Side-chain swaps in a minibinder against EIIAB-Man

The surface that the binder covered on EIIAB-Man, a protein from an uncultured Clostridium species, consisted mainly of a hydrophobic loop and the helix that follows it. Along that helix, small polar side chains gave way to bulkier ones, among them a leucine, a tyrosine and an arginine.

The target sequence, possibly a single domain of the protein, was: MVSIIIATHGKLAEGLLDSLEFITGMKDNIRTLSLERSMDVTEYGRILSDTVKEMDDLSGVIVFTDLFLASPYNQAVLGYRNIGKDDKYYVVSGVNLPMLIEAVNLRAMGKDISEIVAEAVENGKEGIHNFMGEYGQSLSVS

The 76-residue binder began as: SDEEEQRRFLELGKRNYEQTKAQARRITAGSDLSEEEKAEVEADALEEQRQVWVEFFADYGEDAEALIAEFERLIQ

The predicted pose of the binder on its target:
Amino acid sequence: MVSIIIATHGKLAEGLLDSLEFITGMKDNIRTLSLERSMDVTEYGRILSDTVKEMDDLSGVIVFTDLFLASPYNQAVLGYRNIGKDDKYYVVSGVNLPMLIEAVNLRAMGKDISEIVAEAVENGKEGIHNFMGEYGQSLSVS
Amino acid sequence: SDEEEQRRFLELGKRNYEQTKAQARRITAGSDLSEEEKAEVEADALEEQRQVWVEFFADYGEDAEALIAEFERLIQ
Repeated sequence: MVSIIIATHGKLAEGLLDSLEFITGMKDNIRTLSLERSMDVTEYGRILSDTVKEMDDLSGVIVFTDLFLASPYNQAVLGYRNIGKDDKYYVVSGVNLPMLIEAVNLRAMGKDISEIVAEAVENGKEGIHNFMGEYGQSLSVS
Repeated sequence: SDEEEQRRFLELGKRNYEQTKAQARRITAGSDLSEEEKAEVEADALEEQRQVWVEFFADYGEDAEALIAEFERLIQ
């Protein structure tokens, strides 16, 4: 089964997993790694790398992070070179619940990790709507 | 090819460096930090990004030194 790590600043990762389990009932083979305010970024990176190796099986690992180009993301990207190309390792920023829901659903269906990542990213984007912005767009079309 | 992959990662590293600059400025734009403090936040973020890519290229065996040198030239 594809392994999922949620790696964020603070307790966002824990909150996302809690909500994911609430909505889907799924928490298997999902771990959180919170970067705490006092934690050294290099140590965080080492813990993340160890977690990836501990969870790694033949199905691969997806690391979902919060901010693009911030420390959790950066440490996860650095891990790519340590794990090797054929280990099926993916790093995705901007994590939200639609993204995680899609990932666990497609994983449960036995989809390939590259497809899971691509569809999770698209579902994460498609789940974001600005009600007033869409109201204004409808007026412009008419 | 290995040469095409290296070129793509150099382009990505340069792009990520510039994106880091823009993101740091967005993060501090609404803050009450001084201009010097904002510049320090940006410099720290850029140094972290530079170190990440230097370490990324360090795993390229005999090509590592040349890749690191080219990357650092691109972000100057």

Helix 1 of the binder reached the target's loop at Phe68 and Leu69, while helix 2 ran along the target's helix from Ser71 to Arg81. Each trial introduced one or more swaps into the incumbent, the best design up to that point. All structures and outcomes were computed, and none was measured in an assay.

Trial 1 combined p.Glu48Val, p.Val52Met and p.Phe56Tyr. Glu48 had hydrogen-bonded to the target's Ser71 and Asn74, Val52 had rested against its Asn74, and Phe56 against its Tyr80 and Arg81. The binder's predicted grip was greatly loosened. The variant could not be placed reliably on the target, so its contacts were unknown. Losing hydrogen bonds while enlarging neighbouring side chains may have spoiled the fit of helix 2, but no swap could be singled out.

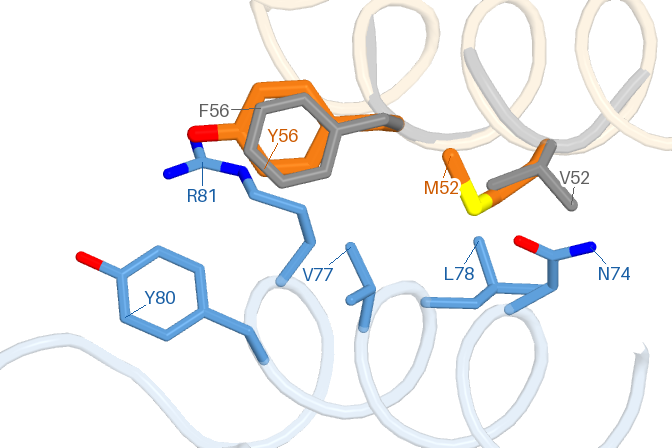
The swaps p.Phe56Tyr and p.Val52Met, laid onto the earlier design's pose near the target's Asn74, Tyr80 and Arg81, with old side chains gray, new ones orange and target residues blue. Dashes in these pictures mark polar contacts in a single prediction; the text follows the consensus of the predictions, so the two can differ.

Trial 2 introduced p.Tyr60Phe, removing the hydroxyl from a ring that had leaned on the target's Arg81. The modelled interface became neither stronger nor weaker. Phe60 made no lasting contact, and the binder's Phe56 slipped off the target's Tyr80 while its Glu48 settled against Asn74. The contact made by Tyr60 evidently contributed little, and the incumbent was retained.

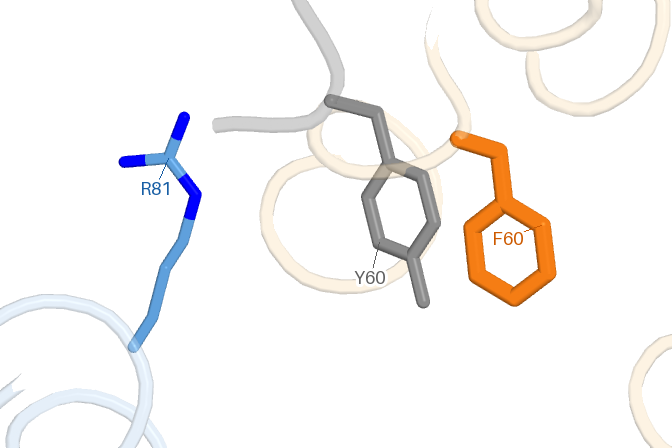
The swap p.Tyr60Phe beside the target's Arg81.

In trial 3, p.Phe56Val put a small branched side chain in place of the ring that had met the target's Tyr80 and Arg81. Binding was expected to be on par with the incumbent's. Val56 had no persistent contact with the target, which suggested that the starting design depended little on this ring. With no gain, the swap was dropped.

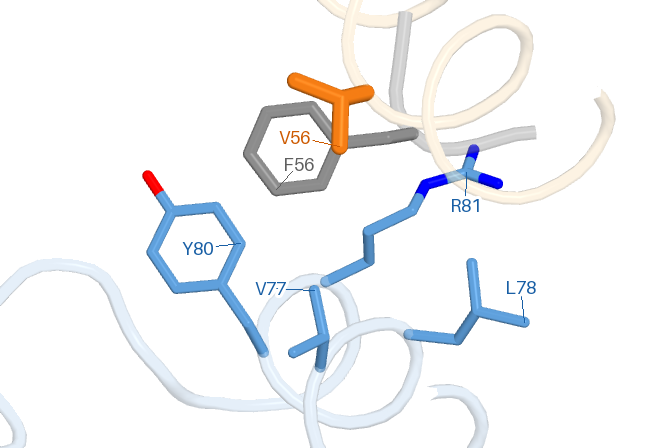
The swap p.Phe56Val opposite the target's Val77, Leu78, Tyr80 and Arg81.

Trial 4 tested p.Gln19Phe, at a helix 1 position that had touched the target's Phe68. In predicted binding, the variant was essentially unchanged. The new ring reached both Phe68 and Leu69 of the target's loop, and the binder's Glu48 moved against Asn74, but its Phe56 and Asp59 lost their contacts with Tyr80 and Arg81, respectively. Gains at one end of the site may have cancelled losses at the other, and Gln19 stayed.

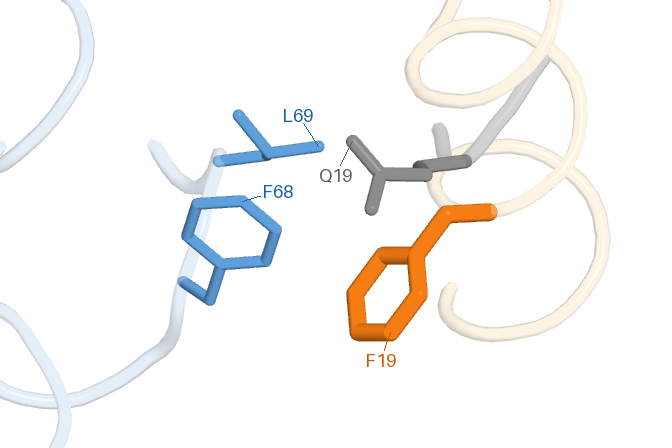
The swap p.Gln19Phe next to the target's Phe68 and Leu69.

Trial 5 paired p.Glu48Met with p.Glu55Met. Glu48 had formed hydrogen bonds with the target's Ser71 and Asn74, and Glu55 had lain against its Leu78. The computed grip on the target was loosened, and the pair was discarded. Met55 still touched Leu78, whereas Met48 lay against Asn74 without hydrogen bonding. A methionine can occupy a glutamate's space but makes a poor partner for hydroxyl and amide groups. That was a plausible cause, although the two swaps were not separated.

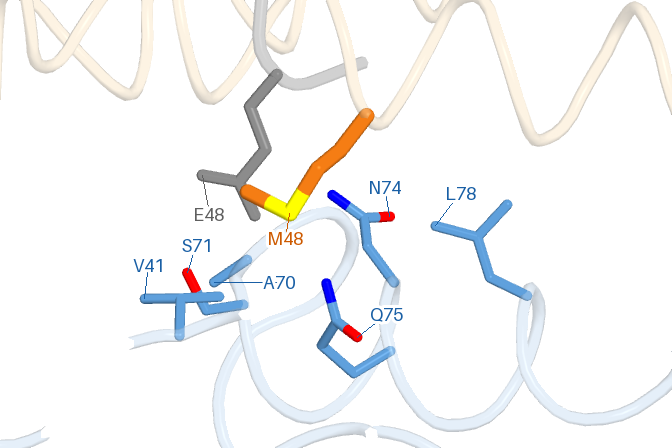
The swap p.Glu48Met among the target's Val41, Ser71, Asn74 and Gln75.

Trial 6 brought together p.Gln23Arg, p.Gln49Met and p.Phe56Met. Gln23 had hydrogen-bonded to the backbone of the target's Phe68, Gln49 had grazed its Leu69 and Asn74, and Phe56 had contacted its Tyr80 and Arg81. The interface was predicted to weaken, so the incumbent stood. Arg23 bonded to the target's backbone at Phe68 and Leu69 and touched Ala70, while Met49 leaned on Leu69. However, Met56 only brushed the target's Val77, and the binder's Glu48 lost its bond to Asn74. Closer engagement of the loop apparently did not make up for the changes along helix 2.

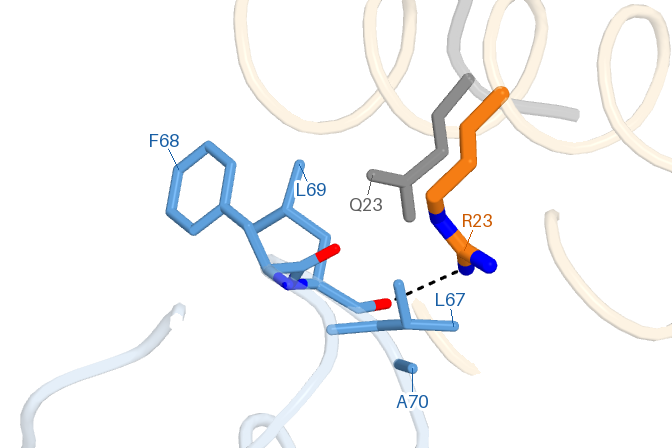
The swap p.Gln23Arg at the target's loop, from Leu67 to Ala70.

Trial 7 comprised p.Glu5Trp, p.Gln19Glu and p.Val52Trp. Glu5 had been in marginal contact with the target's Lys85, Gln19 had touched its Phe68, and Val52 its Asn74. The expected binding was far weaker than the incumbent's, and the variant was rejected. No dependable arrangement of the complex emerged. A tryptophan in the middle of helix 2 may have been too large, and a charge beside the hydrophobic loop may have been costly, but neither idea was tested alone.

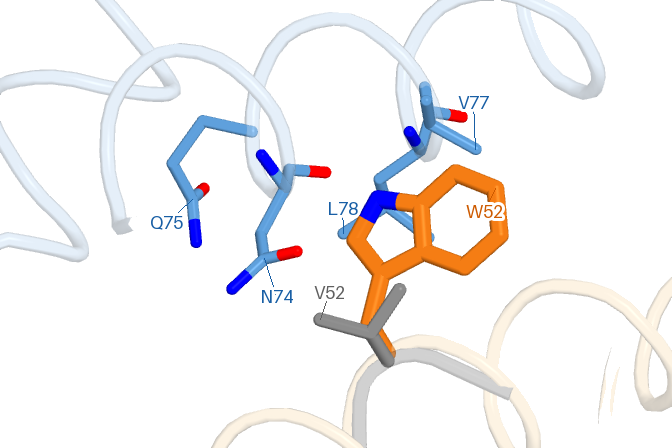
The swap p.Val52Trp, laid onto the earlier design's pose near the target's Asn74, Gln75, Val77 and Leu78.

Trial 8 joined p.Lys21Pro, p.Gln23Ile and p.Gln49Leu. Lys21 had made no regular contact, Gln23 had bonded to the backbone of the target's Phe68, and Gln49 had skimmed its Leu69 and Asn74. Predicted binding was improved, and this variant became the incumbent. Ile23 nestled against the target's Phe68 and Leu69, Leu49 lightly touched Asn74, and Pro21 stayed clear. The binder's Glu5 gained a hydrogen bond to the target's Tyr80 and its Trp53 met Val77, although its Glu48 stopped bonding to Asn74. A nonpolar side chain against a nonpolar loop made chemical sense, yet the credit belonged to the set, including a proline that would ordinarily strain a helix.

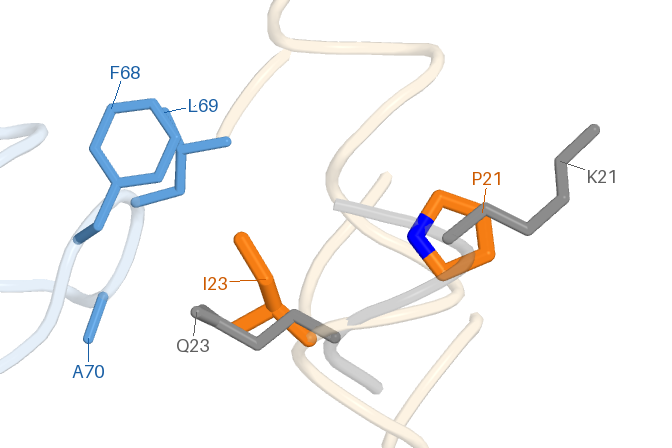
The swaps p.Gln23Ile and p.Lys21Pro, with the target's Phe68, Leu69 and Ala70.

Trial 9 made the swap p.Gly13Ala in helix 1, where the glycine had no consistent contact with the target. The modelled grip was tightened, and the swap was carried forward. Ala13 did not engage the target either, but the binder's Glu48 gained a contact with the target's Val41. Alanine favours a helix much more than glycine does, so the benefit probably came indirectly, through a steadier scaffold.

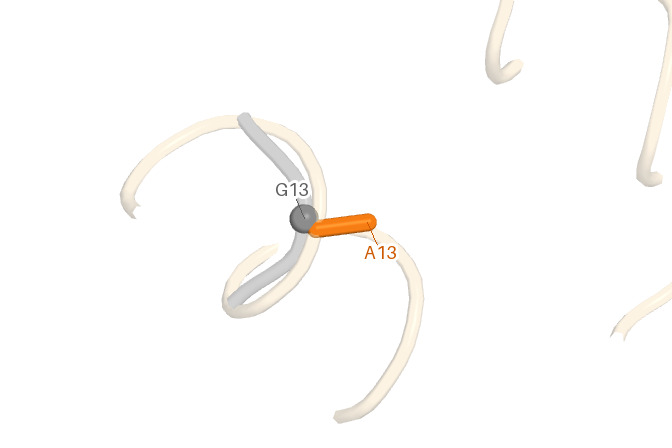
The swap p.Gly13Ala, with no target residue near enough to be drawn.

Trial 10 combined p.Ile23Arg and p.Phe56Tyr. In the incumbent, Ile23 had rested on the target's Phe68 and Leu69, and Phe56 on its Val77 and Tyr80. The computed interface became much weaker, and neither swap was kept. Arg23 held the same loop contacts, while Tyr56 left Val77 and lay against the target's Leu78, Tyr80 and Arg81. Elsewhere, the binder's Asp2 lost a salt bridge to Lys85, its Glu5 the bond to Tyr80, and its Glu48 the contact with Val41. Adding polar groups at two hydrophobic contacts may have shifted the whole binder.

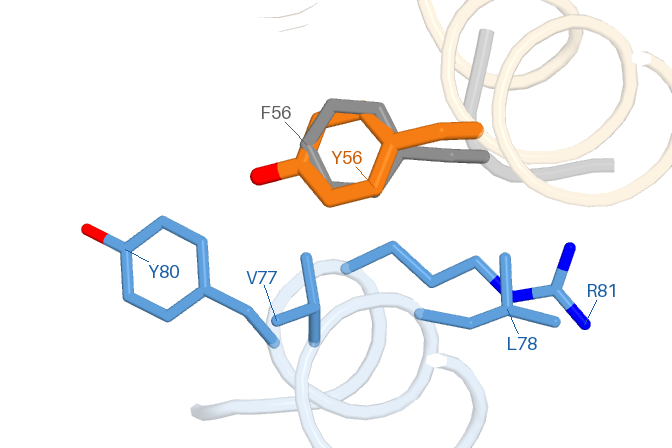
The swap p.Phe56Tyr facing the target's Val77, Leu78, Tyr80 and Arg81.

Trial 11 shortened two acidic side chains through p.Glu5Asp and p.Glu55Asp. Glu5 had bonded to the target's Tyr80 and touched its Lys85; Glu55 had lain along its Leu78 and Arg81, forming a salt bridge with the arginine. Binding was expected to fall below the incumbent's, and both glutamates stayed. Asp5 lost steady contact, Asp55 merely grazed Leu78, and the bridge from the binder's Asp2 to Lys85 disappeared. Since the charges were conserved, the likely problem was reach, at one position or both.

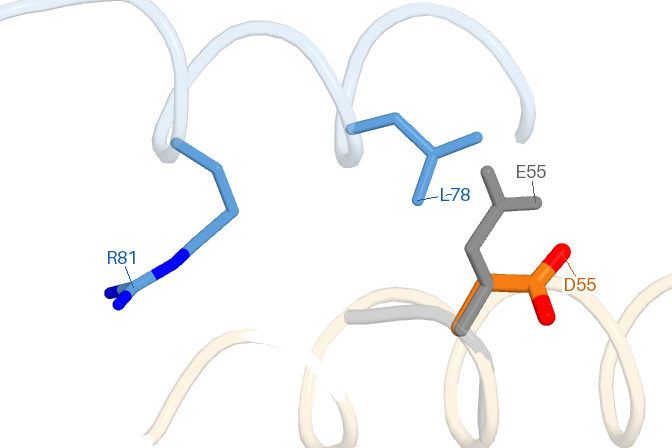
The swap p.Glu55Asp near the target's Leu78 and Arg81.

Trial 12 introduced p.Lys38Arg at a helix 2 position with no sustained target contact. The variant was unchanged in predicted binding and was not adopted. Arg38 likewise stayed away from the target, and exchanging one positive side chain for another there presumably left the interface undisturbed.

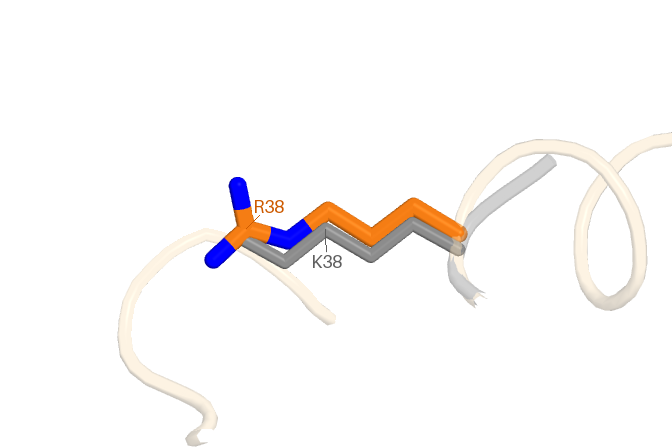
The swap p.Lys38Arg, with no target residue within drawing range.

In trial 13, p.Glu48Arg reversed a charge. Glu48 had by then fitted against the target's Val41 and Ser71, with hydrogen bonds to Ser71 and Gln75. The predicted grip was severely loosened, and the swap was rejected. Arg48 scarcely reached Ser71. The binder's Val52 lost the target's Val77 and its Asp2 lost Lys85, although its Phe56 picked up Leu78. Arginine is longer than glutamate and donates hydrogen bonds instead of accepting them. This polar patch thus seemed to prefer an acceptor, consistent with the earlier losses involving valine and methionine.

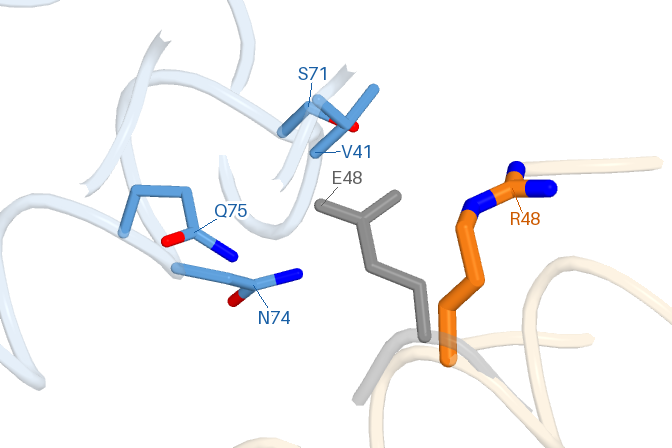
The swap p.Glu48Arg beside the target's Val41, Ser71, Asn74 and Gln75.

Trial 14 tested p.Asp2Met, replacing the residue that had formed a salt bridge with the target's Lys85. The modelled interface grew neither stronger nor weaker, so Asp2 remained. Met2 found no stable partner. Exposed salt bridges near a chain end often contribute little, and the loss of this one in other variants was probably not what had impaired them.

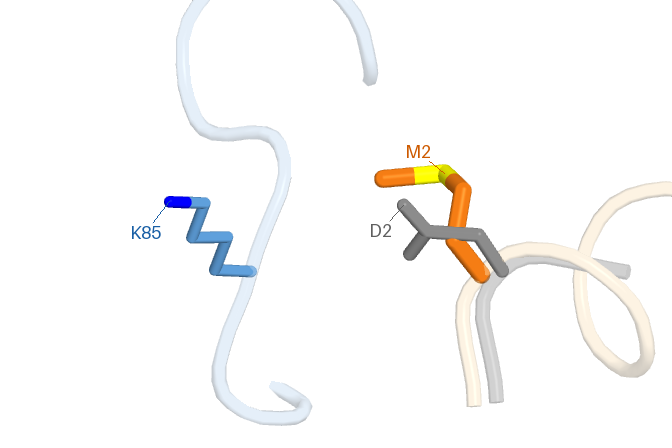
The swap p.Asp2Met near the target's Lys85.

Trial 15 paired p.Trp53Leu with p.Glu55Leu. Trp53 had contacted the target's Val77, and Glu55 had touched its Leu78 and formed the salt bridge with its Arg81. The expected binding was far below the incumbent's, and the pair was discarded. The position of the binder on the target was too uncertain for contacts to be assigned. The missing salt bridge could have been responsible, as could the loss of a large ring that may also have supported the binder's fold.

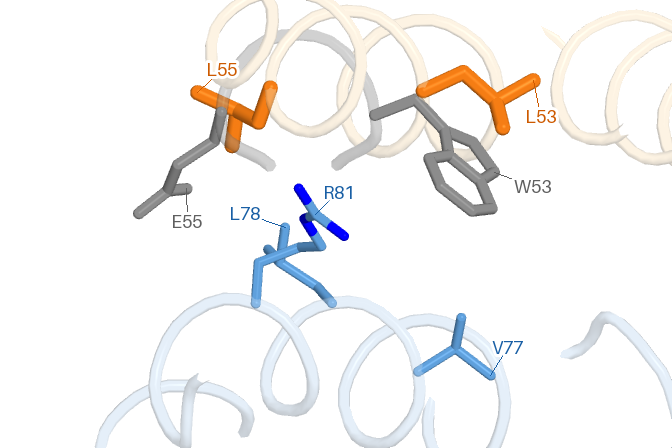
The swaps p.Glu55Leu and p.Trp53Leu, with the target's Val77, Leu78 and Arg81.

Trial 16 made the swap p.Leu49Met, where the leucine had sat against the target's Asn74. Predicted binding was impaired, and Leu49 was retained. Met49 contacted the target's Leu69 instead, as it had in trial 6, and the binder's Asp2 parted from Lys85. Hydrophobicity alone was evidently insufficient; the branched, less flexible leucine may have fitted better against the target's helix.

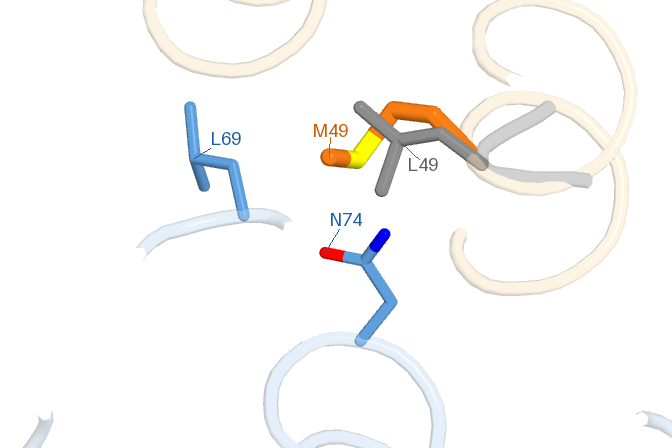
The swap p.Leu49Met with the target's Leu69 and Asn74.

Trial 17 combined p.Ile23Leu and p.Phe56Tyr. Ile23 had touched the target's Phe68 and Leu69, and Phe56 its Val77 and Tyr80. The computed grip was loosened, leaving the incumbent in place. Leu23 preserved the loop contacts, while Tyr56 again gave up Val77 and met the target's Leu78, Tyr80 and Arg81. The binder's Asp59 gained a salt bridge to Arg81, but its Asp2 and Glu5 lost their links to Lys85 and Tyr80. The tyrosine shared with trial 10 was a suspect, though never isolated. Those two variants differed only at position 23, so the milder loss here favoured leucine over arginine beside the loop.

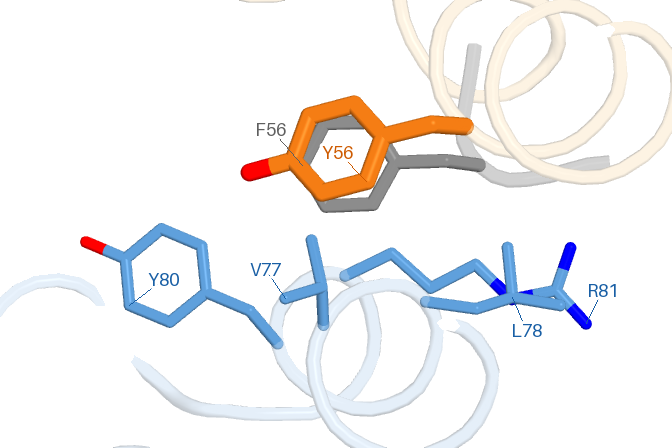
The swap p.Phe56Tyr alongside the target's Val77, Leu78, Tyr80 and Arg81.

Trial 18 brought in p.Ile27Leu and p.Asp59Ser. Ile27 had brushed the target's Leu67, and Asp59 had lain against its Arg81. The interface was predicted to strengthen, and the variant became the incumbent. Both new residues kept the contacts of their predecessors, while the binder's Glu5 settled against the target's Tyr80 and its Phe56 against Arg81. A small, neutral serine may have let the arginine approach the ring, or leucine may have steadied helix 1. The contacts could not distinguish these explanations.

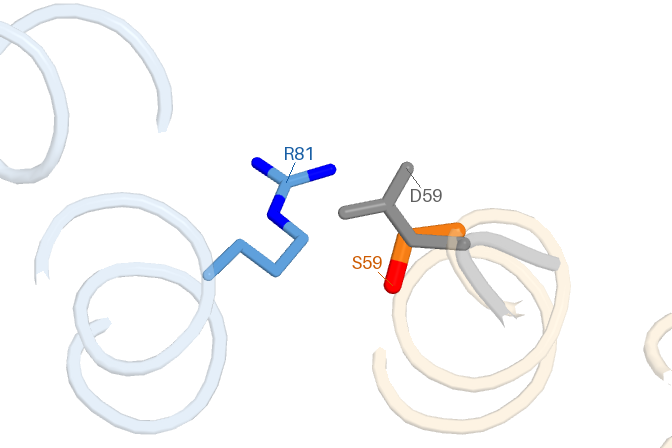
The swap p.Asp59Ser next to the target's Arg81.

Trial 19 introduced p.Phe56Gln, replacing a ring that had come to touch the target's Val77, Tyr80 and Arg81. Binding was expected to be much weaker than the incumbent's, and the swap was rejected. Gln56 still reached Val77 and Arg81 but lost Tyr80. Because valine had been tolerated in the starting design, a ring was not always essential. Either a polar amide suited this largely hydrophobic spot poorly, or the later interface had come to depend more on the phenylalanine.

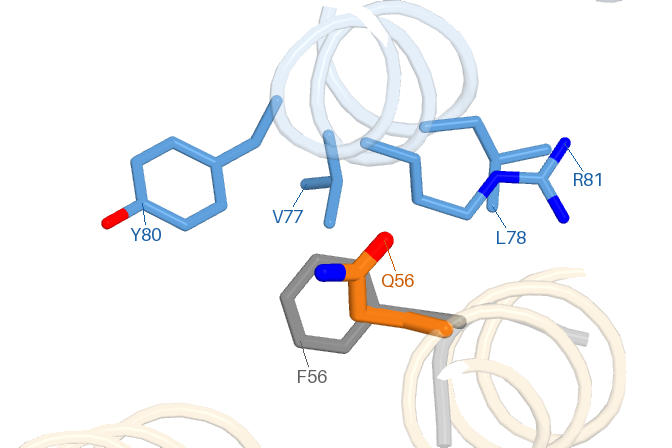
The swap p.Phe56Gln opposite the target's Val77, Leu78, Tyr80 and Arg81.

The best design overall was that of trial 18, which carried p.Gly13Ala, p.Lys21Pro, p.Gln23Ile, p.Ile27Leu, p.Gln49Leu and p.Asp59Ser. Its interface was modelled with confidence, and its predicted binding was far better than that of the starting design.

Its sequence was: SDEEEQRRFLELAKRNYEQTPAIARRLTAGSDLSEEEKAEVEADALEELRQVWVEFFASYGEDAEALIAEFERLIQ

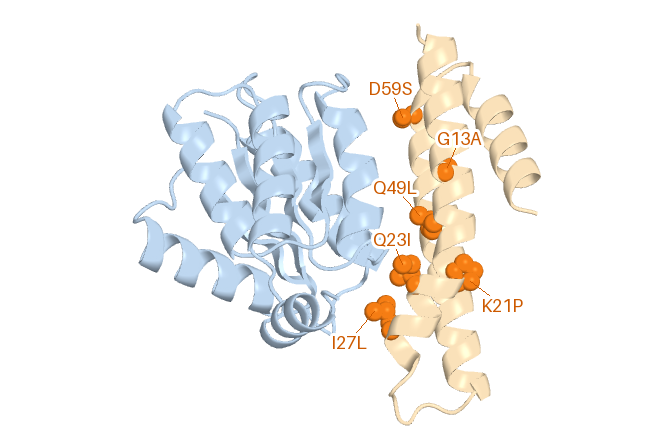
The whole final complex, with the target pale blue, the binder pale orange and the side chains that differ from the start shown as orange spheres.

The predictions favoured a binder whose helix 2 presented a hydrophobic centre flanked by glutamates. Glu48 accepted hydrogen bonds from the target's Ser71 and Gln75, and Glu55 was long enough to lie across its Leu78 and pair with its Arg81. The binder's Leu49, Val52, Trp53 and Phe56 covered the target's helix from Asn74 to Arg81, with a small Ser59 at the edge. On helix 1, Glu5 and Phe9 met the target's Tyr80, Asn16 and Gln19 met its loop, and alanine was preferred to glycine at position 13. A nonpolar residue was favoured over arginine at position 23, although Ile23 was not among the steady contacts of the final model.

The clearest swaps to avoid, each predicted to weaken binding on its own, were arginine at binder position 48, glutamine at 56 and methionine at 49. On the less certain evidence of combined swaps, the predictions also disfavoured tyrosine at 56, bulky residues at 52, a smaller residue at 53, and shortening or neutralising the glutamates at 5 and 55.